Researcher: The target is the bacterial UPF0102 protein GYA72_05370. Its site combines an exposed strand edge with a helix where charged and greasy side chains sit together, so a binder has to satisfy backbone, charge and shape at once.

Target sequence: MENKSKILTGKKGEKIAIEYLKKNGYHIKEINFRCPLGELDIVAREKKTIVFVEVKTRYSIKSGYPEQSVNFRKQRKLSQLAQWYMQKNKITEQSARFDVVAITLDKQCVDIKLIKNAFDFID

Starting nanobody, numbered sequentially: DVQLVESGGGLVQPGGSLRLSCAASGRTDSIGAMGWFRQAPGKAREFVVAIVFDEILNDAVSLEGRFTISRDNAKNTVYLQINSLRPEDTAVYYCASLGGGRYSPETMRERADYWGQGTLVTVSS

The two are predicted to dock like this:
Amino acid sequence: MENKSKILTGKKGEKIAIEYLKKNGYHIKEINFRCPLGELDIVAREKKTIVFVEVKTRYSIKSGYPEQSVNFRKQRKLSQLAQWYMQKNKITEQSARFDVVAITLDKQCVDIKLIKNAFDFID
Amino acid sequence: DVQLVESGGGLVQPGGSLRLSCAASGRTDSIGAMGWFRQAPGKAREFVVAIVFDEILNDAVSLEGRFTISRDNAKNTVYLQINSLRPEDTAVYYCASLGGGRYSPETMRERADYWGQGTLVTVSS
């Protein structure tokens, strides 16, 4: 498969995630936020909580869902990015958490799983 | 709650075209998928096509490219364009909606949250 197929899958996944989050009461604050430490897929707010959302997408013709867990190294990196974002934007009084949106796209299926509080901040 | 209202059915000649509409009202923010089923006299209700955001769900080659779904988010409305109509397309066409996060022809068939009243399409023979 060509790199164009993977890029298109990622763009579809992000679009689906944004729309799904909005329908679930999230307010989108950032999409693909970048800084020297890396990239945050989506920054959103649910009520008074700042939510950092990682989007995982897989295009599968056969049964198989994207791994929903985020490994420890990634969790630590996302924690650093989230803290950097909050410091930069002077966010000091709001709760924060990490969510994962896992999306499987198939010829005859769209499967969206929202996992709230997917992992804790790592100091 | 969600209410679904179909319109656009009627009598058409073979080879003709028809466009059905399904307008959703109420708590439309809970809708993930909207789609079309049909039921011919004496037959089981059959999945036609559905749309989930911008993704189209088909059930194999039964469509032959004659059935096209689209939506207008501003009006909370989905459309079914039916081209090259055949007598076998005569049926009551139903709109259905499904919330949650798992969408397929099977989940639409088995777990649709809301159904419209149906609109009759008759293709003369």

Modeller: Every structure and binding change here is a computational prediction, not an observation. At the start, the binder's CDR3 hydrogen-bonds to the backbone of target strand residues V110 and I112, while CDR2 spans that strand and the helix carrying K12 and K15. Each trial is compared with the parent, the best design so far.

Researcher: What does V52Y/R102D do?

Modeller: Predicted binding is much weaker, with no reliable pose. In the parent, CDR2's V52 rests against target V110, and CDR3's R102 forms a salt bridge with target D111. Tyrosine may crowd the strand, and aspartate would face a like charge, but either could be responsible.

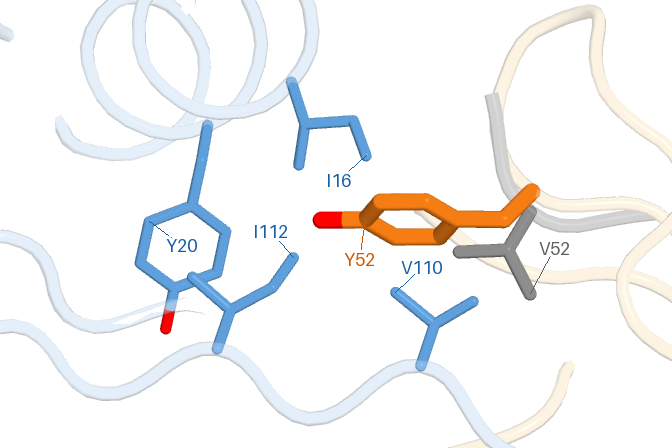
V52Y laid onto the parent's pose near target V110 and I112, with the old side chain gray, the new one orange and target residues blue. The close-ups each come from a single predicted structure, whose polar contacts are dashed; a bond that most other predictions lack is treated as absent in the text.

Researcher: And E55H, in CDR2?

Modeller: The modelled interaction is about unchanged, so the parent stays. Histidine trades the salt bridge with target K12 for a hydrogen bond, keeps V110, and adds contact with L105 and a hydrogen bond to the D106 backbone. The gains plausibly offset the lost charge pair.

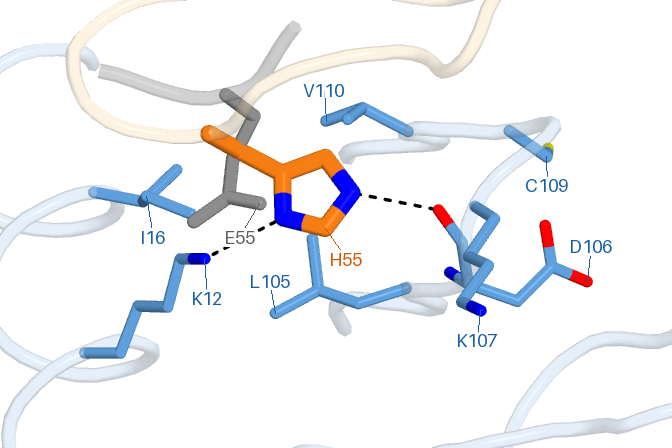
E55H among target K12, L105, D106 and V110.

Researcher: How about D59K/Y103H?

Modeller: It scores far below the parent and cannot be placed with confidence. Binder D59 only grazes target Q108, whereas Y103 lies against target V110 and bonds to its backbone. A more polar ring may suit that valine poorly, though the charge reversal could also matter.

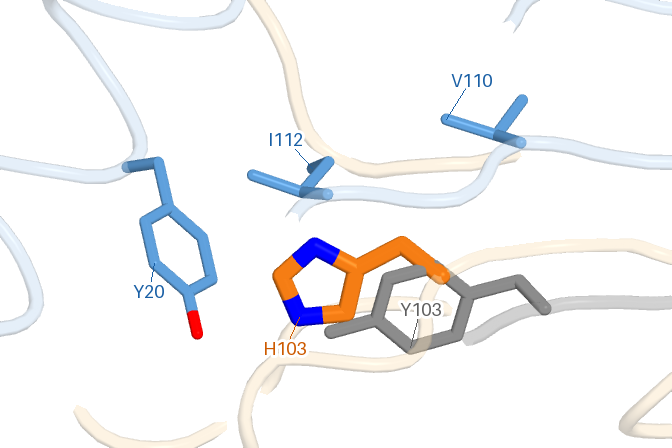
Y103H laid onto the parent's pose near target Y20, V110 and I112.

Researcher: What about G101S, in CDR3?

Modeller: Predicted binding is stronger, and this becomes the parent. Serine keeps glycine's backbone hydrogen bond with target I112 and adds side-chain contact with Y20 and I112. It seems to fill a small space between helix and strand.

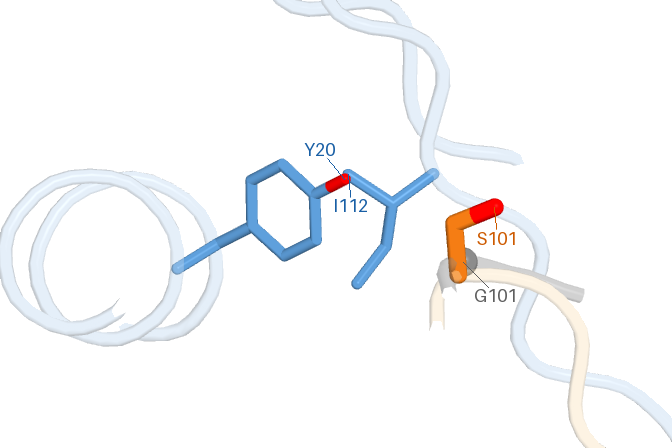
G101S beside target Y20 and I112.

Researcher: What happens with G32V/D59L?

Modeller: The pair is predicted to impair binding severely, leaving no dependable pose. In this parent, binder D59 hydrogen-bonds to target Q108, which leucine's side chain cannot do. G32 in CDR1 has no lasting target contact, but valine there might distort the loop.

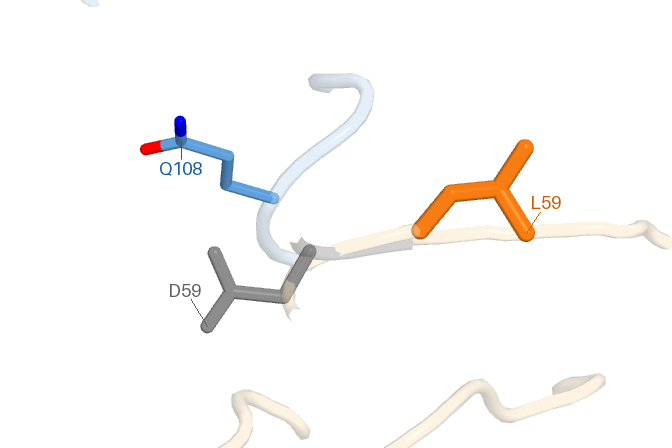
D59L next to target Q108.

Researcher: And D29Y, in CDR1?

Modeller: It scores level with the parent and is not kept. Both residues merely skim target K23, so the ring finds little to grip. Elsewhere, binder E55 loses contact with target I16 and binder D59 its bond to target Q108, without evident cost.

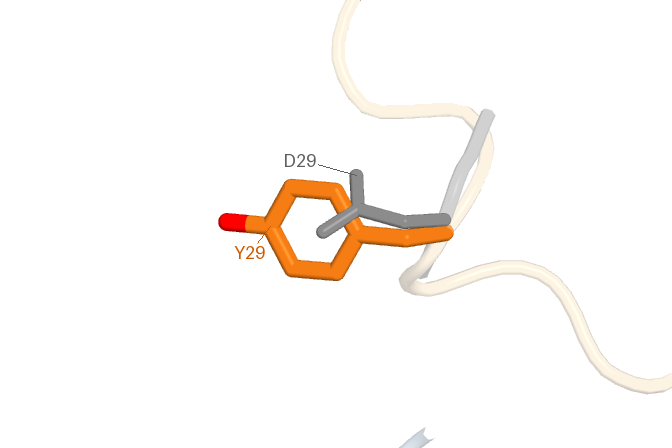
D29Y, with no target residue close enough to draw.

Researcher: How does I31Q/I56D fare?

Modeller: It underperforms badly in silico, and its placement is uncertain. Binder I31 and I56 only brush target K23 and K107, respectively, so these contacts don't explain the drop. The isoleucines may help shape their own loops.

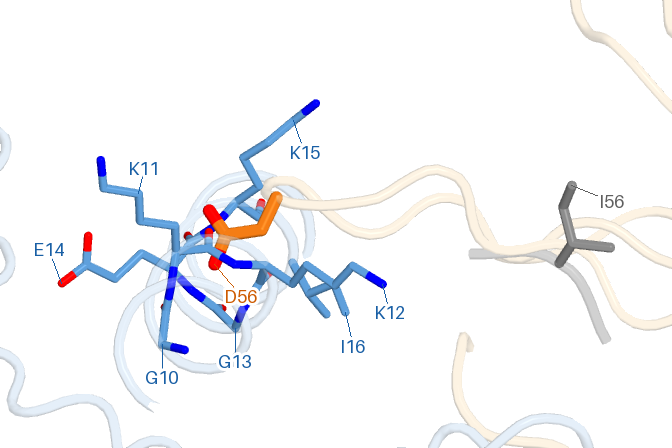
I56D laid onto the parent's pose, with target residues G10 through I16.

Researcher: What about N58E/Y103F?

Modeller: The modelled interaction gets stronger, and both changes carry forward. In CDR2, position 58 goes from a backbone hydrogen bond with target K107 to glancing contact with K107 and Q108. F103 keeps the backbone bond with target V110, though its side-chain contact fades, and binder S101 gains a further bond to the target's I112 backbone. Glutamate may suit the nearby lysine, and the tyrosine hydroxyl looks dispensable, but neither change is tested alone.

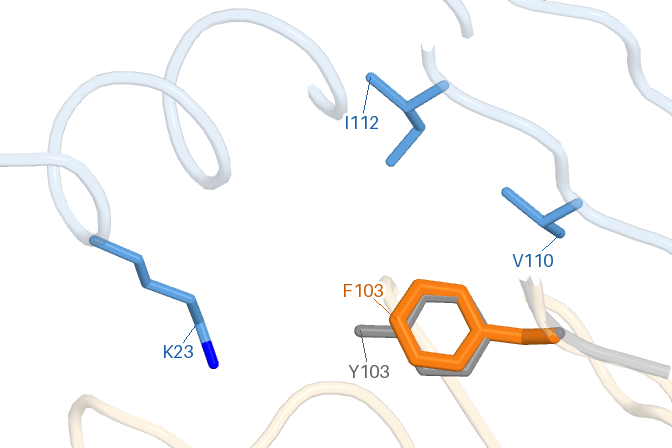
Y103F with target K23, V110 and I112.

Researcher: And F53K, in CDR2?

Modeller: Predicted binding is far weaker, and no convincing pose emerges. F53 covers target I16, E19, K23 and I112. Lysine might pair with E19, but it probably pays for putting a charge against the isoleucines and near the target's own lysines.

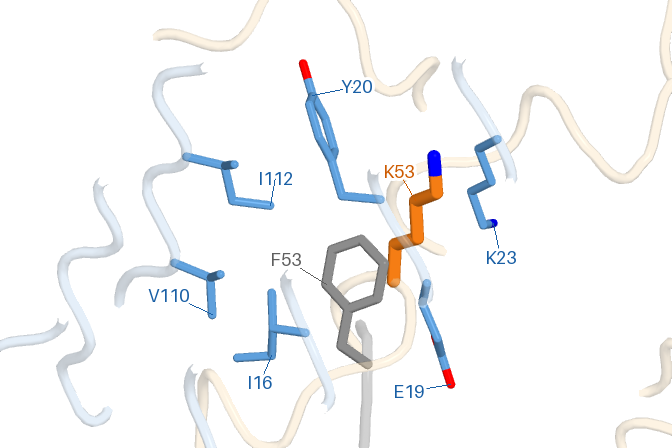
F53K laid onto the parent's pose near target I16, E19, K23 and I112.

Researcher: What does E58S/G100L give?

Modeller: A design that scores well below the parent, without a trustworthy pose. Binder E58 lightly contacts target K107 and Q108, and G100 in CDR3 just reaches target Y20. Leucine may overcrowd that spot or bend the loop, while serine removes a possibly useful charge.

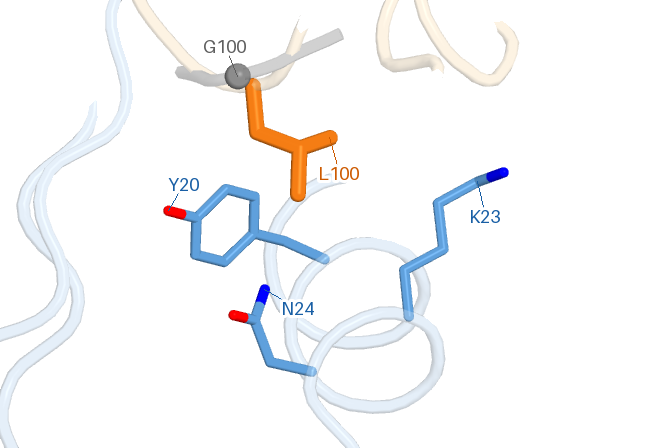
G100L near target Y20, K23 and N24.

Researcher: How about S101G/E106S?

Modeller: The modelled interaction gets much weaker. Glycine retains the backbone bond with target I112 but gives up serine's extra hydrogen bond and its side-chain contact with Y20 and I112. That fits the earlier gain from serine, although binder position 106, which has no stable target contact either way, could contribute indirectly.

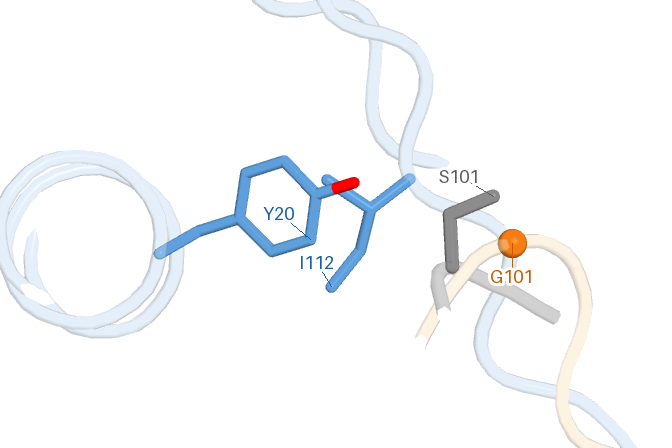
S101G beside target Y20 and I112.

Researcher: And G100Q/S101H?

Modeller: These changes are predicted to impair binding greatly, and the pose is unresolved. Both add bulk where binder G100 skims target Y20 and S101 nestles against Y20 and I112. Space that accepts serine may be too tight for histidine, or the loop may need its glycine.

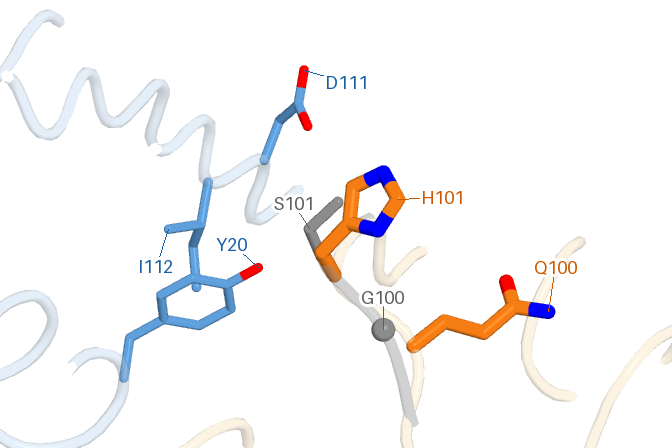
G100Q/S101H near target Y20, D111 and I112.

Researcher: What happens with E55L/G100P?

Modeller: It falls far below the parent in silico, with no credible placement. Leucine cannot reproduce binder E55's salt bridge with target K12, nor offer histidine's hydrogen bonds. Proline restricts the CDR3 backbone near target Y20. The two effects cannot be separated.

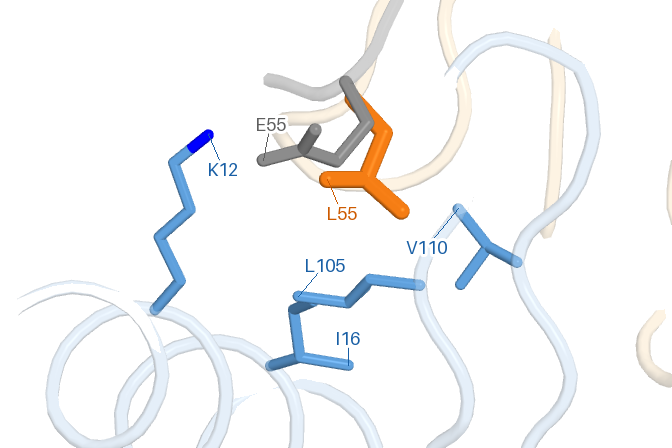
E55L laid onto the parent's pose near target K12, I16, L105 and V110.

Researcher: What about F53V/E55H?

Modeller: It outperforms the parent in silico and replaces it. V53 keeps target I16 and E19, gives up K23 and I112, and picks up K15. H55 loses the salt bridge with target K12 but keeps V110, contacts L105 and bonds to the D106 backbone. Binder S101 loses its extra bond to target I112. E55H alone was neutral in an earlier parent, so valine or the combination may account for the gain, perhaps by letting CDR2 sit closer.

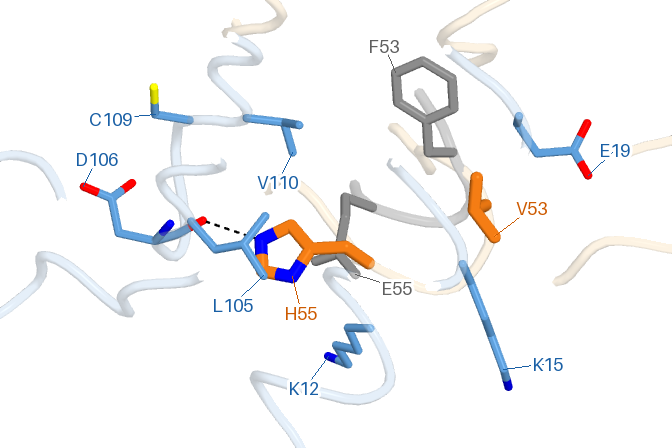
F53V/E55H with target K15, E19, L105, D106 and V110.

Researcher: And G100T/R102P?

Modeller: Predicted binding is weaker, so the parent stays. T100 grazes target K23 instead of Y20, and P102 still contacts target D111. Binder G99 gains a hydrogen bond to target K23, and S101 gains bonds to target D111 and the I112 backbone. However, S101 loses its Y20 contact and its backbone-to-backbone bond with I112, suggesting that the new bonds do not make up for disturbed strand pairing.

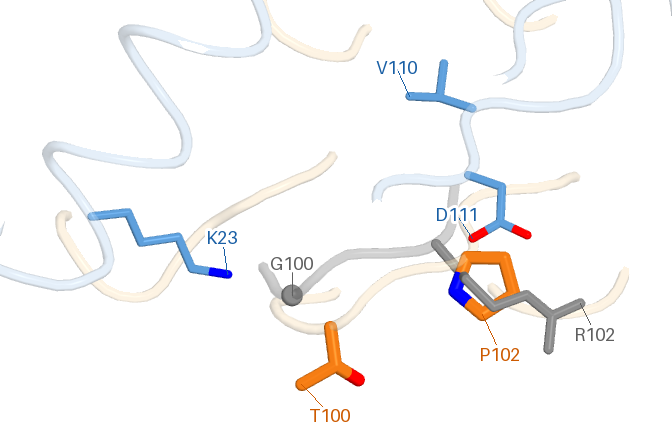
G100T/R102P near target K23, V110 and D111.

Researcher: Which design is best overall?

Modeller: The one carrying F53V/E55H/N58E/G101S/Y103F. Its predicted binding is much stronger than the start's, and its modelled interface is confident.

Final nanobody: DVQLVESGGGLVQPGGSLRLSCAASGRTDSIGAMGWFRQAPGKAREFVVAIVVDHILEDAVSLEGRFTISRDNAKNTVYLQINSLRPEDTAVYYCASLGGSRFSPETMRERADYWGQGTLVTVSS

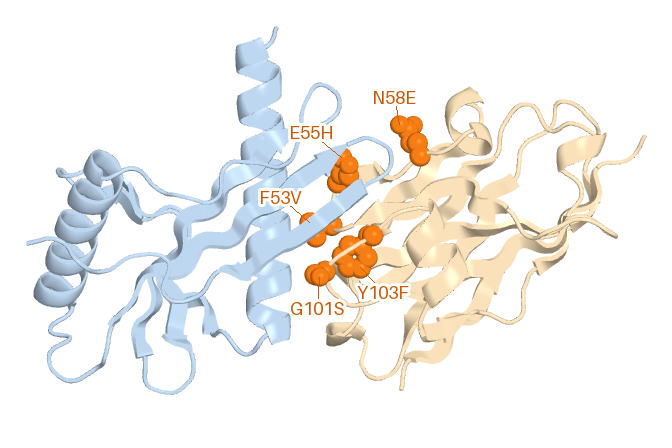
The final complex, with the target pale blue, the binder pale orange and side chains that differ from the start as orange spheres.

Researcher: So what does this target want from a binder?

Modeller: The predictions favor backbone pairing along the target's strand and adjoining loop: binder 101 with I112, 103 with V110, and 58 with K107. At 101 they favor a small serine against target Y20 and I112, the only gain isolated by a single change.

Around the strand, the favored design puts nonpolar V52 and F103 against target V110, and L57 and P105 against target Q108. On the helix side, 53 suits a hydrophobic residue, with valine sufficient alongside H55. Position 55 accepts glutamate for target K12 or histidine for target L105 and D106. Binder D54, never varied, pairs with target K15, while D59 bonds to target Q108 and R102 lies against target D111.

The clearest thing to avoid is lysine at 53. The predictions also argue against replacing G100 or D59, adding bulk at 52 or 101, and placing an acid or proline at 102, though these warnings all come from paired changes and are less certain.